Mutating a minibinder against an AraC effector-binding domain

The surface covered by this binder runs from the exposed, partly hydrophobic face of a target helix, across neighbouring strands, to loops bearing acidic side chains. It belongs to an AraC effector-binding domain-containing protein from a Gammaproteobacteria bacterium.

The target sequence is: MHVDIVDFPETLVAALGHHGPEKQTYKTSLKFIQWRKETGVPADKGNTYGIHYADPNKTSPEDFRMDICVSVENEVEENSLGVVNKTIPACRCAVARHTGSREHVTAAEFLVYEWLPDSGEEIGEFPLFFHYVNVGPGVREQDMITDVYLSLK

The starting minibinder has three helices and 69 residues: MKKVTLEEIEKVFDEEFEKIKGPHFHSGFFIGNIDKLEELFDYTNVEDLRKAVRQLIKEYKESKKERRR

Folding the sequences together gives this model.
Amino acid sequence: MHVDIVDFPETLVAALGHHGPEKQTYKTSLKFIQWRKETGVPADKGNTYGIHYADPNKTSPEDFRMDICVSVENEVEENSLGVVNKTIPACRCAVARHTGSREHVTAAEFLVYEWLPDSGEEIGEFPLFFHYVNVGPGVREQDMITDVYLSLK
Amino acid sequence: MKKVTLEEIEKVFDEEFEKIKGPHFHSGFFIGNIDKLEELFDYTNVEDLRKAVRQLIKEYKESKKERRR
């Protein structure tokens, strides 16, 4: 699997956090969709990210945390759904591309457990995050592209 | 006809997902299929909504079978 080192730019996002069992993230996704519909933002506008604050393999279900994010140009207005602004900091990252189903993004395990130990690099402070490159109507599962970003020191 | 509310959609998911046995769903499924989740907001009755949710769950289970080693 090919790995690139890139400088990820500081990126303003609209974010909705999920805290609790991973199987319940549909509730957070549905709220995020409601927010998009209320604000008139199309599903394919901006870049969609997932920020993973904990390794689900090492975390109890109750402690799982992730943010669903979309990049925005403007501040998020006050809303009843809990969507807020966050910033993904400028950071140096290792990036691996995963093609296909997003149910299990194997590029994440590759970066953390196979690539990083042999790379001579150290993991950075910002959590692992995913760029869901193509979302929206008509994207077939086999054509899904997910880029995994591992922040480095 | 009024479109279903967020609360109605959440309730249907709660009911249908609590019935399933099997491995945990990863968050990527719900983000990666956001277009299918968004379509659910266009339904105007709960019975049709429930059928759509069941179909989505069926597609997820079929996707997992294809990846089995």

Each round mutates the incumbent, the best design so far, and mutations are carried forward only if the variant displaces it. All structures and outcomes are computed, with each verdict resting on a model's score for the interface and none on an experiment.

Round 1 combines S27G and S63Y. Binder S27, in helix 2, hydrogen-bonds to target E22, and binder S63, in helix 3, to target E141. The variant ranks far lower. The model cannot place it reliably on the target, so the loss of these serine bonds is only a possible cause.

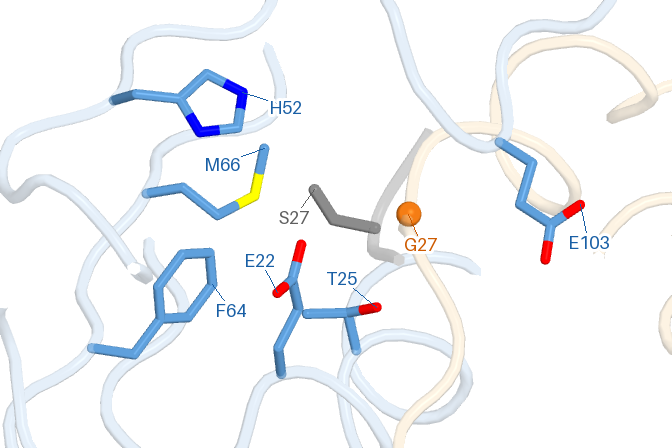
S27G, overlaid on the earlier pose near target E22, T25 and H52, with the old side chain gray, the new residue orange and target residues blue. Here and below, any dashes link polar atoms that lie close in one sampled model; the discussion ignores those that don't recur across predictions.

Round 2 introduces F30Y and K64Y. Binder F30 rests against target T25 and Y26, while K64 has no lasting partner on the target. The pair outperforms the start in silico and becomes the incumbent. Binder Y30 keeps the same neighbours, Y64 grazes target E103, and S27 gains packing against target F64. The added packing may help, but neither mutation can be credited alone.

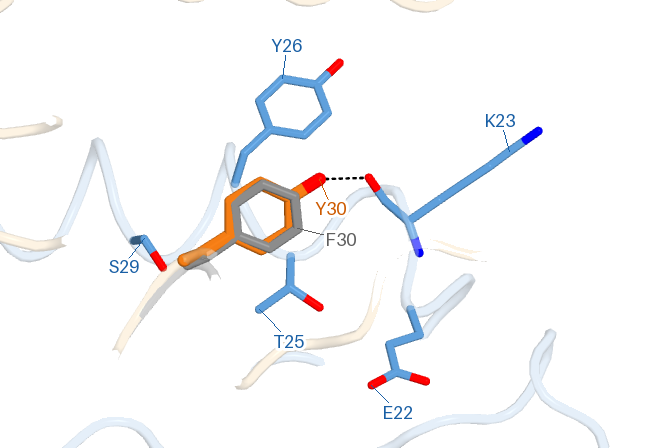
F30Y beside target T25, Y26 and S29.

Round 3 tests E10M and F41M. Binder E10 only skims the target helix, whereas F41 lies across its L30, I33, Q34 and K37. The mutations are predicted to diminish binding sharply. Binder M41 retains those partners and M10 packs against target K27, L30 and K31, so the contacts hardly explain the drop. A rigid ring may fit position 41 better than a flexible chain.

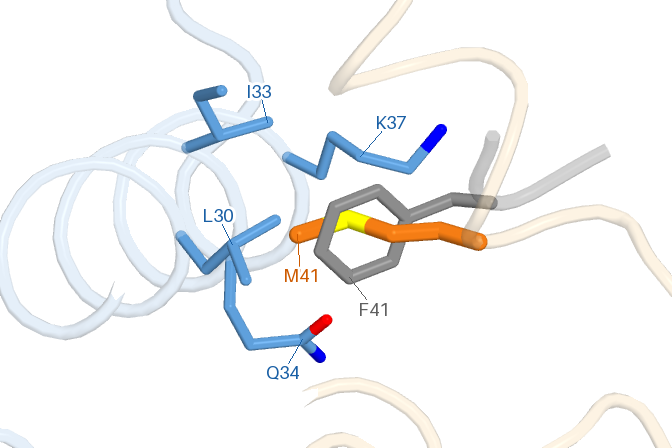
F41M with target L30, I33, Q34 and K37.

Round 4 makes Y30M, at the ring against target T25 and Y26, and E38R, at a glutamate that touches target I33 and pairs with target R36. The score is essentially unchanged, and the incumbent stays. Binder M30 still meets target Y26 and R38 still meets target I33, which suggests that the lost salt bridge is dispensable.

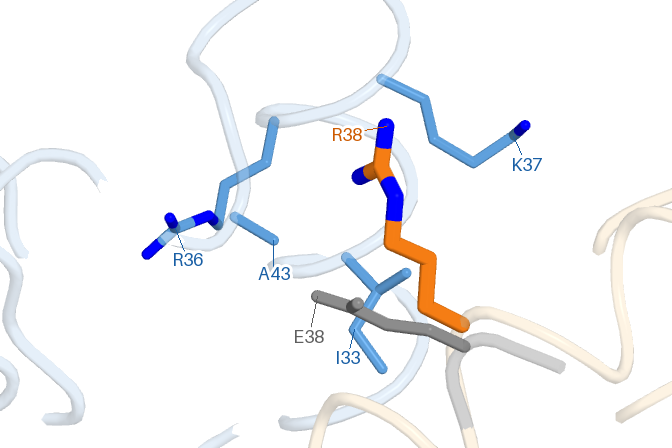
E38R near target I33, R36 and K37.

Round 5 joins E10K, at the fringe of the target helix, to S63P, at the serine bonded to target E141. This variant is far inferior by the score. Binder K10 meets target K27, P63 scarcely reaches target E141, and Y60 leaves target E103. Proline may distort helix 3, and adjacent lysines may repel.

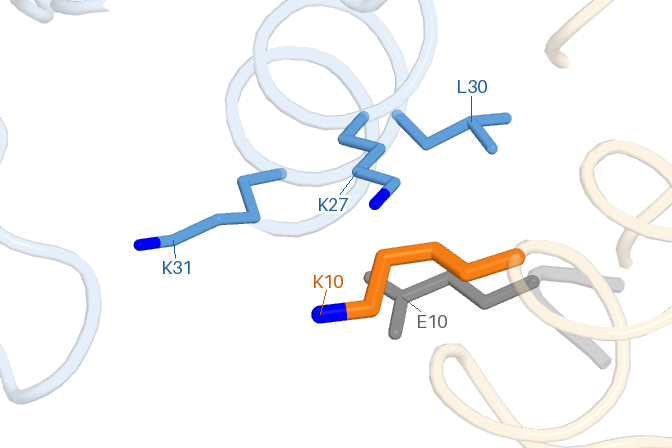
E10K alongside target K27, L30 and K31.

In round 6, H26S alters a binder loop residue lying against target E103, and S63L replaces the serine bonded to target E141. The variant ranks level with the incumbent and is not kept. Binder S26 hydrogen-bonds to target E103 and L63 packs against target E141, while helix 2 sheds some packing. Gains and losses may cancel.

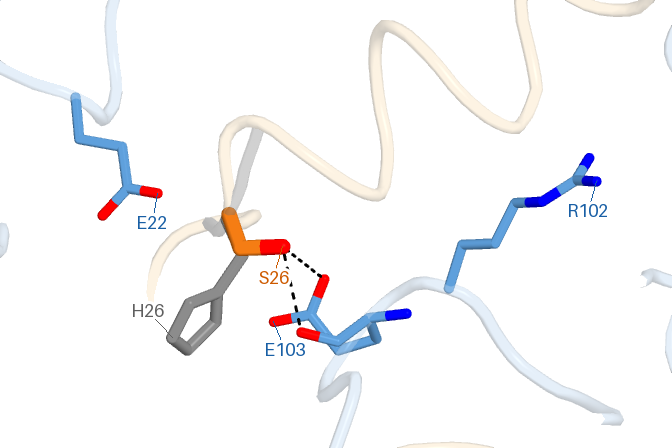
H26S with target E22, R102 and E103.

Round 7 pairs F13Y with R67I. Binder F13 covers target Y26 and L30, and R67 forms a salt bridge with target E103. The design underperforms in silico. Binder Y13 keeps only target Y26, and I67 lies against target S101 and E103 without a complementary charge. Either loss could be responsible.

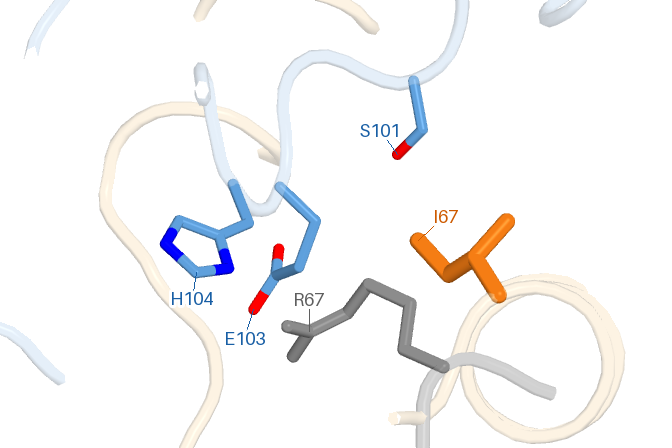
R67I beside target S101, E103 and H104.

Round 8 applies H26Q and F41L, changing the histidine next to target E103 and the ring spanning target L30, I33, Q34 and K37. Predicted binding diminishes greatly. Binder Q26 makes only glancing contact, and L41 reaches just target L30 and I33. Leucine plausibly covers too little of this helical face.

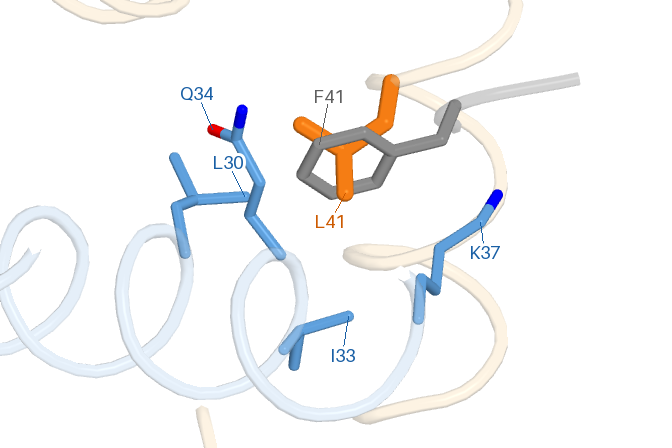
F41L with target L30, I33, Q34 and K37.

Round 9 mutates helix 1 with I9F and F13L. Both original residues touch target L30, and F13 also touches target Y26. The result ranks much lower. The new side chains keep these partners, but binder S27 loses target F64 and binder L37 loses target I33. Redistributing bulk in helix 1 may unsettle helix 2.

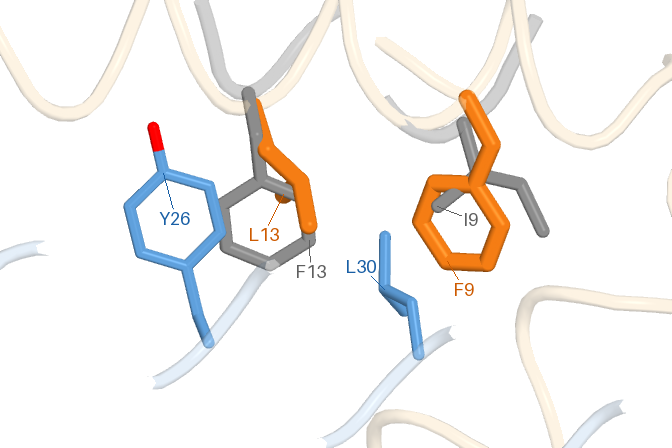
I9F and F13L next to target Y26 and L30.

Round 10 combines F17M with the reversion Y30F. Both old rings contact target Y26, and Y30 also meets target T25. The variant is superior by the score and takes over as incumbent. Binder M17 reaches target K23 as well as Y26, and the F30 backbone bonds to target S29. Binder F29 and G32 gain backbone hydrogen bonds to target R102, and S27 bonds to target H52, suggesting that helix 2 sits more snugly. Tyrosine at position 30 is evidently not essential.

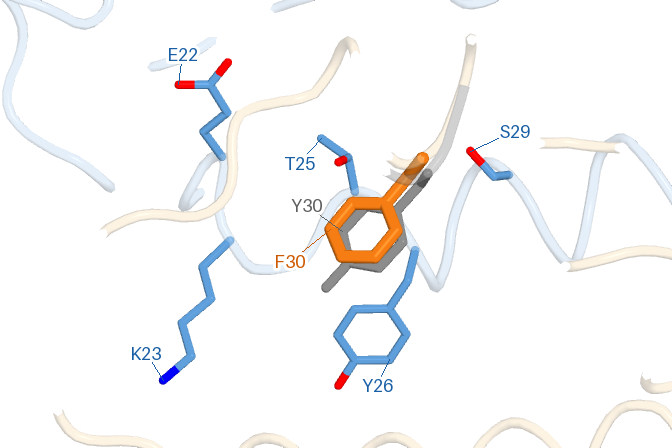
Y30F near target T25, Y26 and S29.

Round 11 brings E10D and F41H. Binder E10 brushes target K27, L30 and K31, while F41 now covers target L30, I33 and K37. The pair underperforms heavily in silico. Binder D10 contacts target K27, and H41 retains only target K37. A polar ring probably suits the leucine and isoleucine surface poorly.

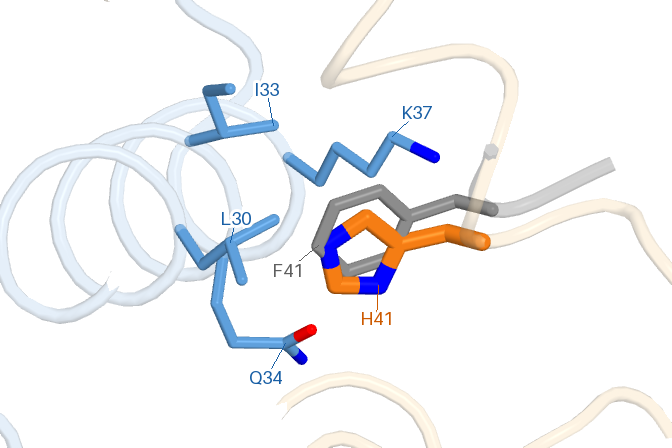
F41H with target L30, I33, Q34 and K37.

Round 12 tries G28M and R68K. Binder G28 lies just within reach of target R102 and Y132, as R68 does of target H104. The ranking hardly moves, and neither mutation is retained. Binder M28 nestles against target V105, F130 and Y132, while K68 makes no stable contact. The backbone bond from binder F29 to target R102 disappears, perhaps offsetting the new packing.

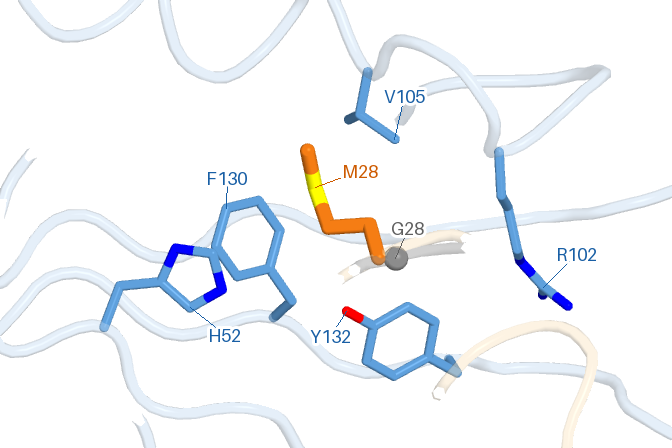
G28M among target R102, V105, F130 and Y132.

Round 13 consists of S27P and L37Y. Binder S27 hydrogen-bonds to target E22 and H52, and L37 lightly contacts target S29, L30 and I33. The changes are predicted to diminish binding substantially. Binder P27 packs among target E22, T25, F64 and M66, and Y37 stays peripheral. Proline has neither a hydroxyl nor an amide hydrogen, making lost hydrogen bonds a likely cause.

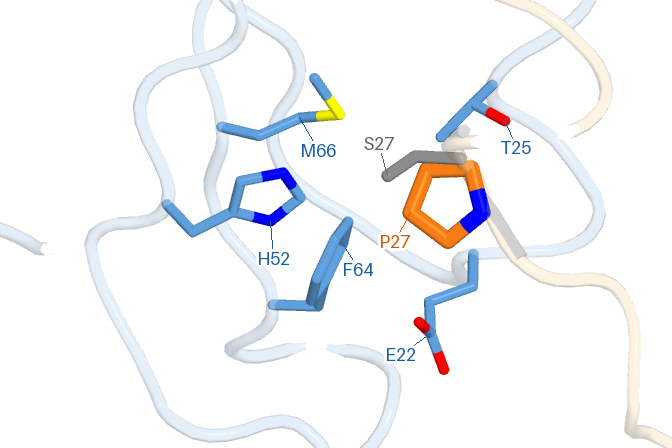
S27P among target E22, T25, H52, F64 and M66.

Round 14 substitutes H26Y and S27Y, where the histidine rests on target E103 and H104 and the serine bonds to target E22 and H52. The variant is inferior by the score. The binder's new Y26 keeps only target E103. Its Y27 preserves the backbone bond to target E22 and packs against target H52, P56 and F64, which apparently fails to make up for the lost side-chain bonds.

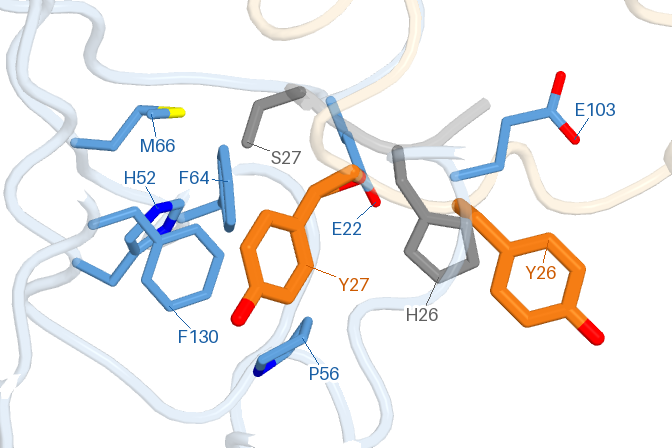
H26Y and S27Y with target E22, H52, P56, F64 and E103.

Round 15 tests G28S and D42E. Binder G28 only grazes target R102 and Y132, and D42 has no persistent target contact. Together they are predicted to boost binding, and both are carried forward. Binder S28 hydrogen-bonds to the target R102 backbone and packs against target F130 and Y132, while E42 forms a salt bridge with target K37. A small hydroxyl and a longer acid may each contribute, although binder S27 loses its bond to target H52.

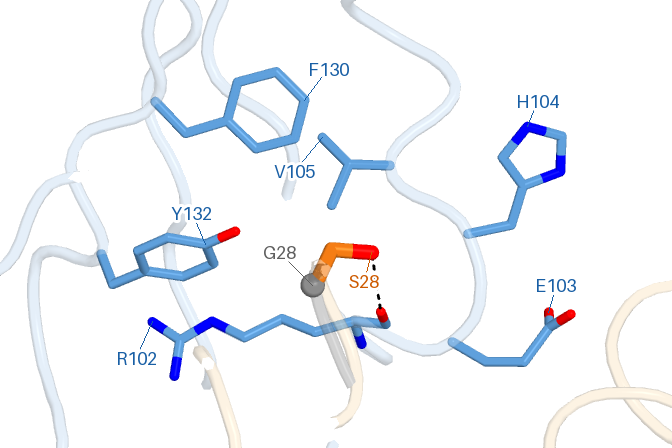
G28S beside target R102, F130 and Y132.

Round 16 introduces D35G and S63L. Binder D35 touches target G136, and S63 bonds to target S101 and E141 while contacting E103. The variant ties with the incumbent in silico and is set aside. Binder G35 makes little contact, and L63 packs against the serine's former partners. A new salt bridge from binder K36 to target E141 may compensate for the missing hydrogen bonds.

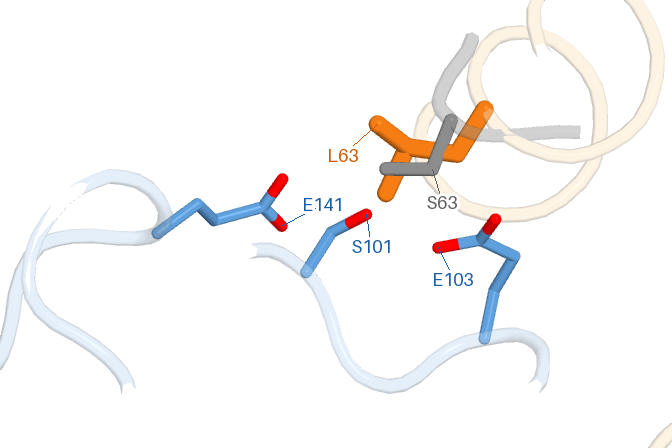
S63L near target S101, E103 and E141.

The best design overall comes from round 15. It carries F17M, G28S, D42E and K64Y, ranks far higher than the start, and has a confidently predicted interface.

Its sequence is: MKKVTLEEIEKVFDEEMEKIKGPHFHSSFFIGNIDKLEELFEYTNVEDLRKAVRQLIKEYKESYKERRR

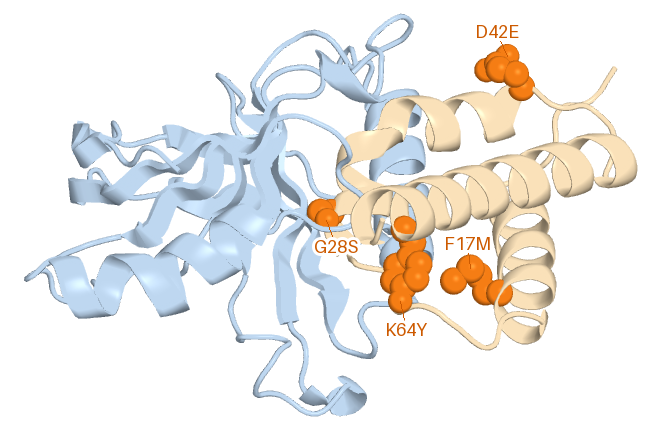
The final complex, with the target pale blue, the binder pale orange and side chains that differ from the start as orange spheres.

The predictions favor a hydrophobic binder face over target Y26, L30 and I33, built from binder L6, I9, F13, M17, F30, I34, L37 and F41, with I31 on the adjacent strands. Phenylalanine is preferred at 13 and 41, whereas position 30 also accepts tyrosine or methionine. At the start of helix 2, they favor serines at 27 and 28, hydrogen-bonded to target E22 and the target R102 backbone. Complementary charges line the edges, with binder D14, E42 and R67 facing target K27, K37 and E103 respectively.

Because mutations come in pairs, these preferences remain inferences. Even so, the predictions argue against methionine, leucine or histidine at binder position 41, against replacing S27, and against shifting bulk from position 13 to 9. Position 63 tolerates leucine, but variants with proline or tyrosine there rank far lower, as do all that replace binder E10. Extra packing alone appears insufficient, and the favored designs add contacts while preserving the aromatic cover of the target helix and the serine bonds to target E22.